How does a small helical protein grip a surface where greasy and charged side chains lie side by side? The site on this target, a mobile element protein from Methanosarcinaceae, is mostly helical and mixes leucines, valines and tyrosines with glutamates and arginines. An 88-residue minibinder must cover the nonpolar patches without stranding charges away from water.

Target: MDDSKEYQLYLEALDEENSAWKRRTAVKRLSEFKTEESLYYLNELIVDRYCIVPDWLKTIAREYYVCLCLEFL

Starting binder: MKKKVRIVKEIVDEFKDTFKEHGITKEKIRKKLGDGGLTAIASALLAATNEDHSEHHEHEEHHDPEVEILVRLLVEFHKKIIKKLKSQ

Computed backbone of the complex, before any changes:
Amino acid sequence: MDDSKEYQLYLEALDEENSAWKRRTAVKRLSEFKTEESLYYLNELIVDRYCIVPDWLKTIAREYYVCLCLEFL
Amino acid sequence: MKKKVRIVKEIVDEFKDTFKEHGITKEKIRKKLGDGGLTAIASALLAATNEDHSEHHEHEEHHDPEVEILVRLLVEFHKKIIKKLKSQ
């Protein structure tokens, strides 16, 4: 339904068939979009409401989330 | 999805004034925290949102009030986003 670039990067990060490098890069690029939508998706990765995001990726997402918050706020 | 992004935008707008009033910038925080500053803040955010640790698990040793204010404001911001998105 959503076809935004932020959504596509979010899906790339969630896709366990992608390499760890590709998933990490997707999170980095998501944070570099610097939009409220990218902040929303970073928040969704960290909250991980369905318990599908591995801890190593949540750690990365948390650091980018803080960085993005400091850029917005 | 458009509605949820709008909620995030509203919370961002609310907190921008608060952060500006405290003079919090990325450069100032990096300078004060040195290496690992983002990691330390991210760890504090995780700890604060889990609410499982005791009061003995304090953020005791920075003694830099600007960093303490930053962590508190980020925790409040993050919790508000979670709360507002949950009510949807």

All structures here are models, and every verdict on binding is computed from them rather than measured. Each mutant edits the running best, initially the starting binder, and is compared with it.

## Mutant 1

Q: What does F15L/I82V, in helices 1 and 4, do?

A: It ranks lower and is dropped. Leu15 still meets target Leu73, as Phe15 did, but Val82 only grazes target Asn43 and Val47, whereas Ile82 rested against Val47. Binder Phe77 also loses target Leu73. Both side chains shrink, so looser packing is a plausible cause.

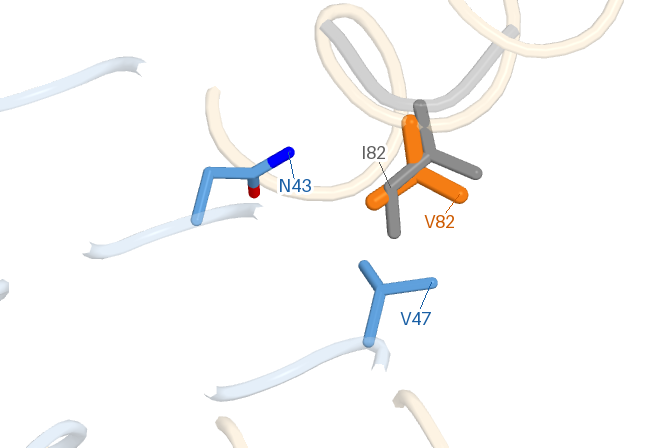
I82V near target Asn43 and Val47, with the old side chain gray, the new one orange and target residues blue. Throughout, dashed lines are the polar contacts of just the one model drawn; the description keeps to bonds found in a majority of the models.

## Mutant 2

Q: How does K9R/L38V, in helices 1 and 3, fare?

A: Predicted binding is stronger, and this becomes the running best. Arg9 keeps the contact Lys9 made with target Glu36. Val38 retains target Val66 and Cys67 and adds Glu63, although binder Lys26 loses target Leu70. The shorter side chain may seat helix 3 more snugly, but either edit could be responsible.

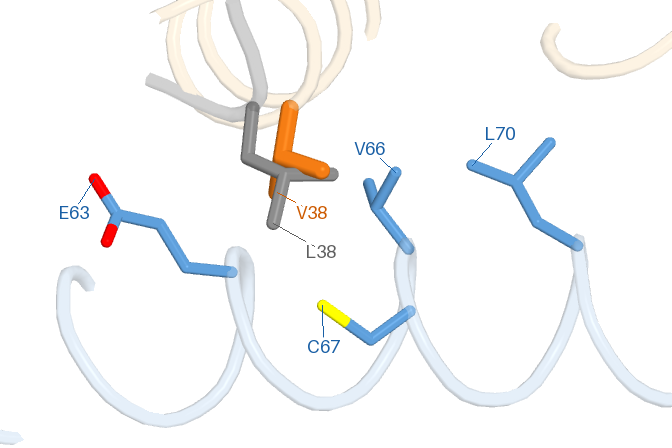
L38V with target Glu63, Val66, Cys67 and Leu70.

## Mutant 3

Q: What follows from R6K/D17A, both in helix 1?

A: The pair ranks better and is carried forward. Neither position touches the target steadily, before or after. Elsewhere, binder Lys26 forms a salt bridge with target Glu71 and reaches Leu73, while binder Lys16 moves from target Leu73 to Phe72; a few other contacts lapse. Alanine favors helices more than aspartate does, so the benefit may be indirect.

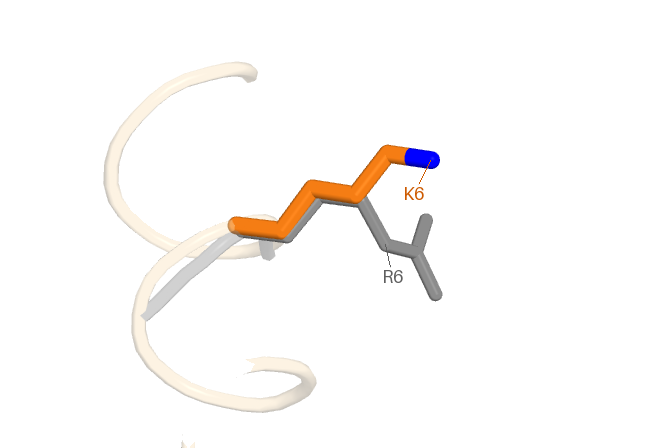
R6K, with no target residue near enough to draw.

## Mutant 4

Q: What happens with K4F/I41F, in helices 1 and 3?

A: It scores far below the running best and is discarded. Lys4 lay against target Tyr40 and Ile41 against target Val66, but the mutant cannot be placed reliably. Rigid rings may fit poorly where a flexible lysine and a compact isoleucine sat.

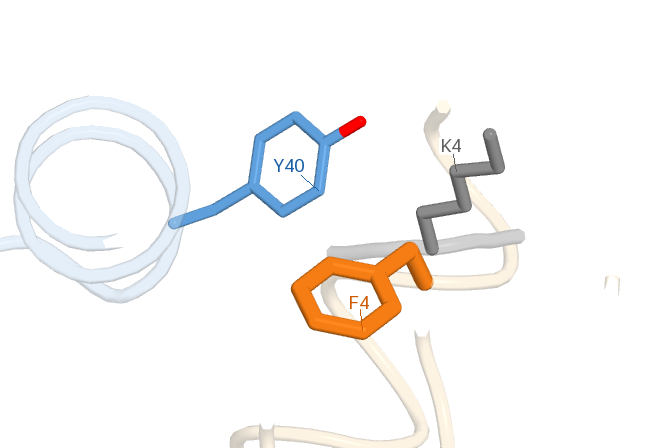
K4F with target Tyr40.

## Mutant 5

Q: Where does F15I/F77V, in helices 1 and 4, rank?

A: Far lower, so the running best stands. Phe15 covered target Cys69 and Leu73, and Phe77 met target Leu39 and Cys69. The model finds no trustworthy arrangement without them. Replacing both rings with smaller side chains could hollow out the interface or the binder's own core.

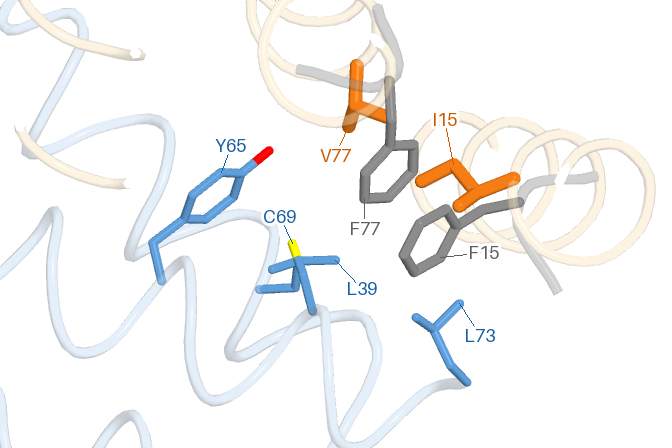
F77V and F15I with target Leu39, Tyr65, Cys69 and Leu73.

## Mutant 6

Q: What is the effect of L45H/L46A, neighbors in helix 3?

A: Predicted binding is much weaker, and neither edit stays. Leu45 touched target Tyr65 and Val66; His45 keeps Tyr65 and hydrogen-bonds to target Arg62, but gives up Val66. Ala46 still meets Arg62, with less surface than leucine offers. Binder His78 abandons target Tyr65 for Asn43 and Ile46. The new polar bonds apparently do not repay the lost packing.

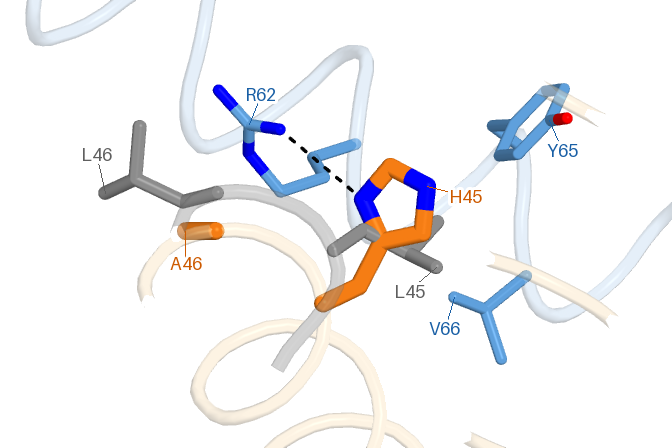
L45H and L46A with target Arg62, Tyr65 and Val66.

## Mutant 7

Q: How does K16Y/L74F, in helices 1 and 4, compare?

A: It ranks far worse and is set aside. Lys16 leaned on target Phe72 and Leu74 on target Cys69. The mutant's placement is too uncertain to read new contacts. Crowding by either added ring is possible, though unconfirmed.

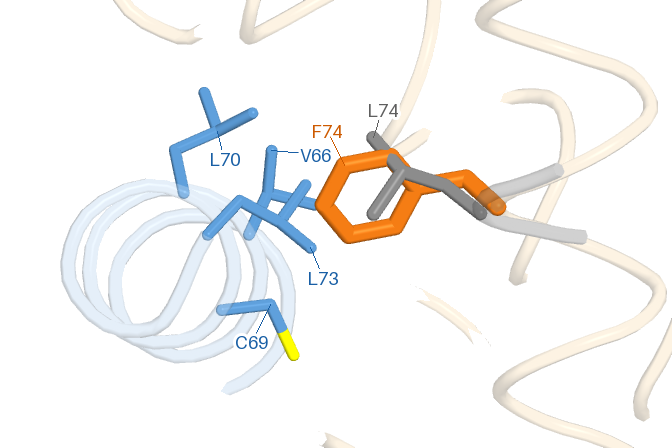
L74F with target Val66, Cys69, Leu70 and Leu73.

## Mutant 8

Q: What comes of L45V/F77H, in helices 3 and 4?

A: The pair is predicted to diminish binding greatly, and is rejected. Leu45 covered target Tyr65 and Val66, and Phe77 target Leu39 and Cys69; no dependable complex emerges after the edits. Valine shortens the reach at 45, while histidine brings polar atoms into greasy surroundings at 77. Either could be costly.

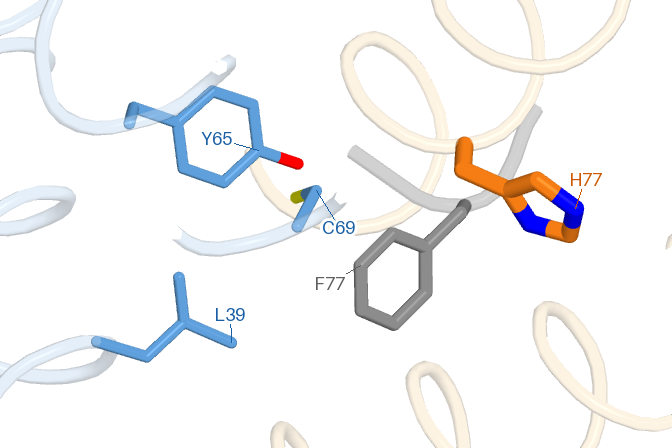
F77H with target Leu39, Tyr65 and Cys69.

## Mutant 9

Q: And F15L/L45V, in helices 1 and 3?

A: This scores far below the running best, which is retained. With no credible docking, the fate of Phe15's contacts (target Cys69, Leu73) and Leu45's (target Tyr65, Val66) is unknown. F15L still allowed a readable complex in mutant 1, whereas neither L45V mutant does. That casts suspicion on valine, though it is never tested alone.

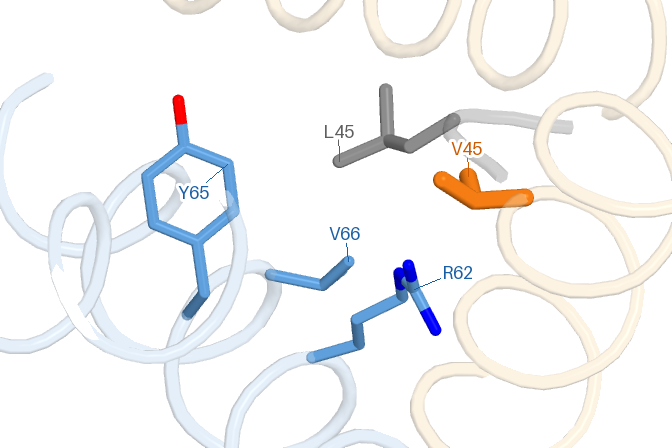
L45V with target Arg62, Tyr65 and Val66.

## Mutant 10

Q: What does K4I/L85D, near the two ends of the binder, do?

A: It ranks much lower and is not kept. Ile4 preserves Lys4's contact with target Tyr40. Asp85 leaves that ring, which Leu85 touched, and forms a salt bridge with target Arg49, but also sits near the like charge of target Glu44. Binder Met1 loses target Tyr40 and Tyr41. Repulsion and reduced tyrosine cover may outweigh the new ion pair.

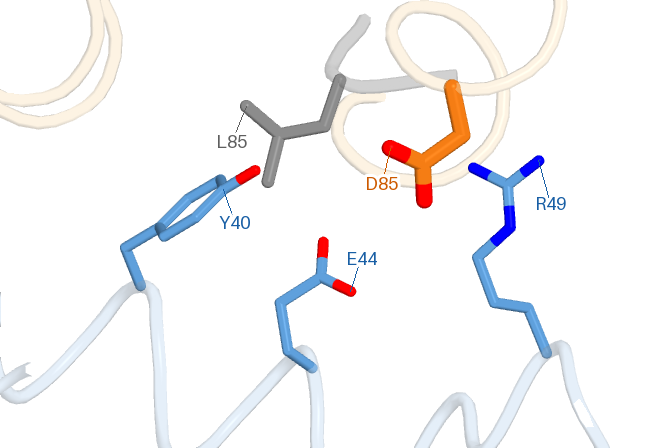
L85D with target Tyr40, Glu44 and Arg49, the old binder laid onto the new pose.

## Mutant 11

Q: How does M1I/F15Y, at the N-terminus and in helix 1, turn out?

A: Predicted binding is weaker, so both edits are dropped. Ile1 meets target Tyr40 and Tyr41, as Met1 did. Tyr15 keeps target Leu73 but loses Cys69, and the salt bridge from binder Lys26 to target Glu71 disappears. The added hydroxyl may suit this nonpolar patch poorly.

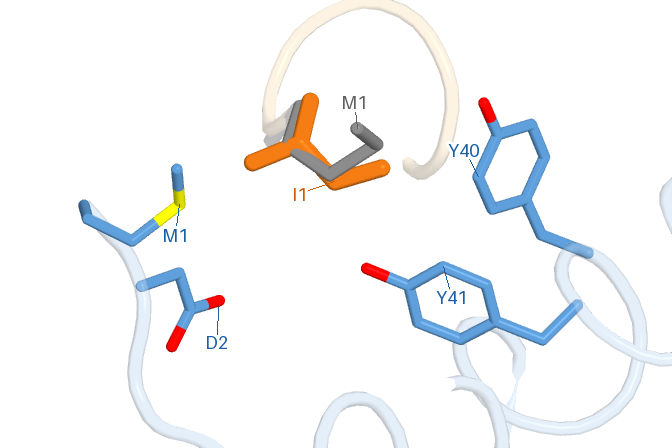
M1I with target Met1, Asp2, Tyr40 and Tyr41.

## Mutant 12

Q: What about V5M/R9K, a turn apart in helix 1?

A: It scores below the running best, which stays. Met5 touches the same target residues as Val5: Glu36, Glu37 and Tyr40. Lys9 only brushes Glu36, which Arg9 lay against, and binder Val8 loses target Leu39. Arginine's longer reach may help, or the larger methionine may nudge the helix away.

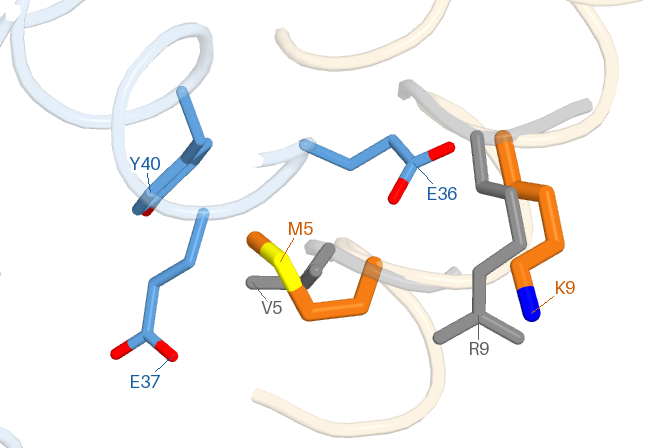
V5M and R9K with target Glu36, Glu37 and Tyr40.

## Mutant 13

Q: What results from I69T/E76K, both in helix 4?

A: The pair is predicted to boost binding and becomes the running best. Neither position has a lasting target contact in either design, and binder Phe77 actually loses target Leu39 and Cys69. The contacts do not explain the gain. Swapping glutamate for lysine could improve long-range attraction to this acidic site, but that is conjecture.

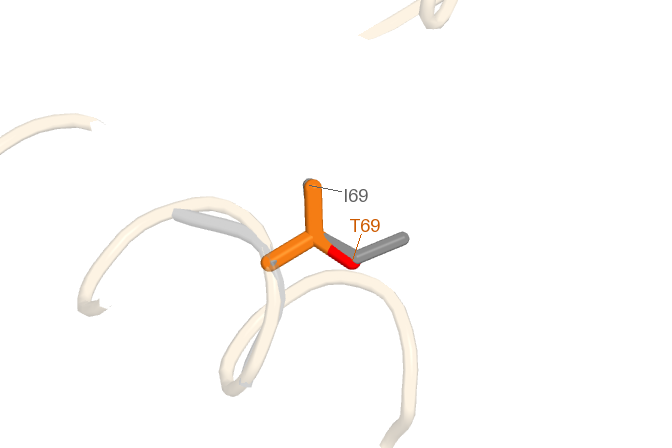
I69T, with no target residue within drawing range.

## Mutant 14

Q: How does I11F/V12L, in helix 1, perform?

A: It ranks far worse and goes no further. Position 11 makes no steady target contact either way. Leu12 keeps target Phe72 but trades Val12's contact with Glu36 for Leu39. Binder Val5 loses target Tyr40, and binder His78 its hydrogen bond to target Tyr65. Despite new contacts from binder Met1 and Leu85, the extra bulk may shift the helices unfavorably.

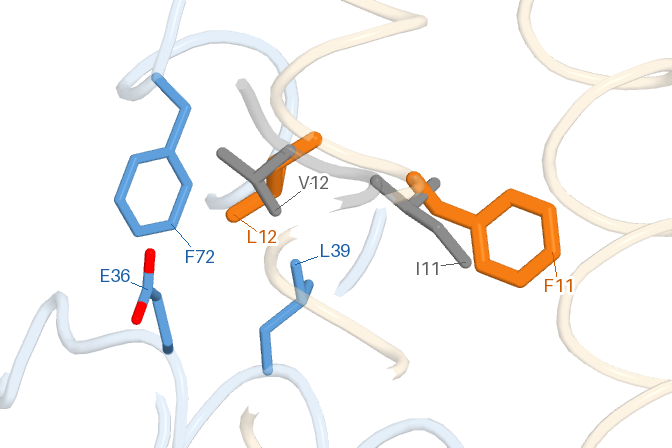
V12L and I11F with target Glu36, Leu39 and Phe72.

## Mutant 15

Q: What is the outcome of T39A/I41T, in helix 3?

A: Predicted binding is far weaker, leaving the running best unchanged. Thr39 hydrogen-bonded to target Glu63; Ala39 lacks the hydroxyl and hardly reaches it. Thr41 still meets target Val66, but is smaller and more polar than isoleucine. Each edit plausibly spoils a chemical match, and their shares cannot be separated.

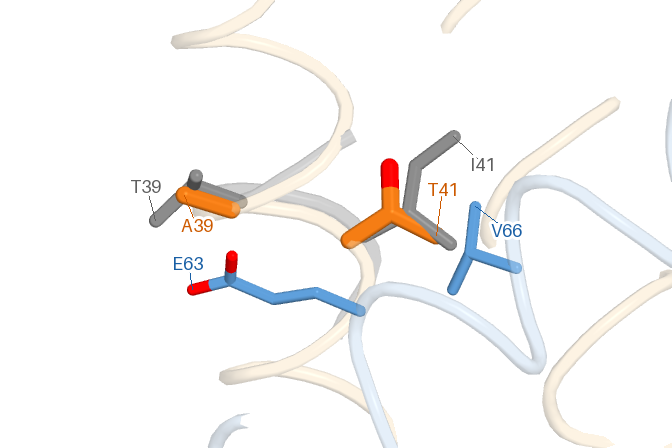
I41T and T39A with target Glu63 and Val66.

## Mutant 16

Q: What happens with I29V/I81K, in helices 2 and 4?

A: It ranks much lower and is discarded. Ile29 only skimmed target Leu70, while Ile81 sat against target Asn43. The mutant has no reliable modeled position. Lysine may bring a charge into a sheltered spot, and valine may loosen the binder's core.

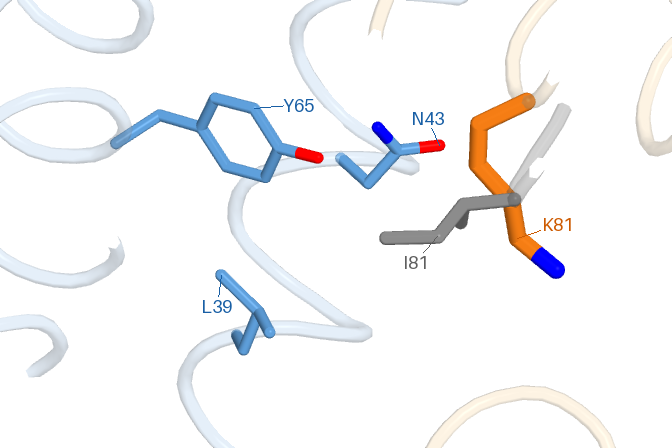
I81K with target Leu39, Asn43 and Tyr65.

## What this target wants

The overall best is mutant 13, carrying R6K/K9R/D17A/L38V/I69T/E76K. It ranks far better than the starting binder, and its interface is predicted with confidence.

Final binder: MKKKVKIVREIVDEFKATFKEHGITKEKIRKKLGDGGVTAIASALLAATNEDHSEHHEHEEHHDPEVETLVRLLVKFHKKIIKKLKSQ

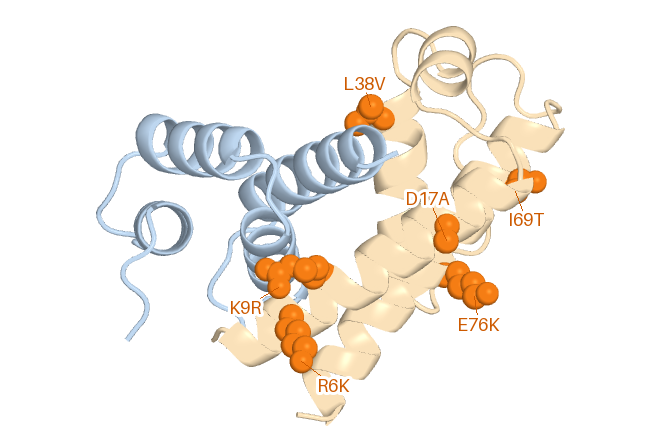
The final complex, with the target pale blue, the binder pale orange and side chains that differ from the start as orange spheres.

The predictions favor closely fitted nonpolar side chains over the target's stretch from Tyr65 to Leu73: binder Phe15, Phe19, Val38, Ile41, Leu45, Leu70 and Leu74. Around target Tyr40, they favor keeping binder Met1, Lys4, Val5, Val8 and Leu85, with Val12, Ile81 and Ile82 covering further target surface. Binder Phe77 also looks worth keeping, perhaps for the fold, since it has no steady target contact in the final model.

The favored designs give polar target groups matching partners: binder Arg9 beside target Glu36, a salt bridge from binder Lys26 to target Glu71, and hydrogen bonds from binder Thr39 to target Glu63 and binder His78 to target Tyr65. Edits away from the interface can also raise the ranking.

The predictions disfavor adding rings at aliphatic contacts, shrinking or replacing Phe15 and Leu45, and putting polar or charged groups in place of nonpolar contacts, including an acid near target Glu44. Because every mutant pairs two edits, these preferences are inferences about individual positions.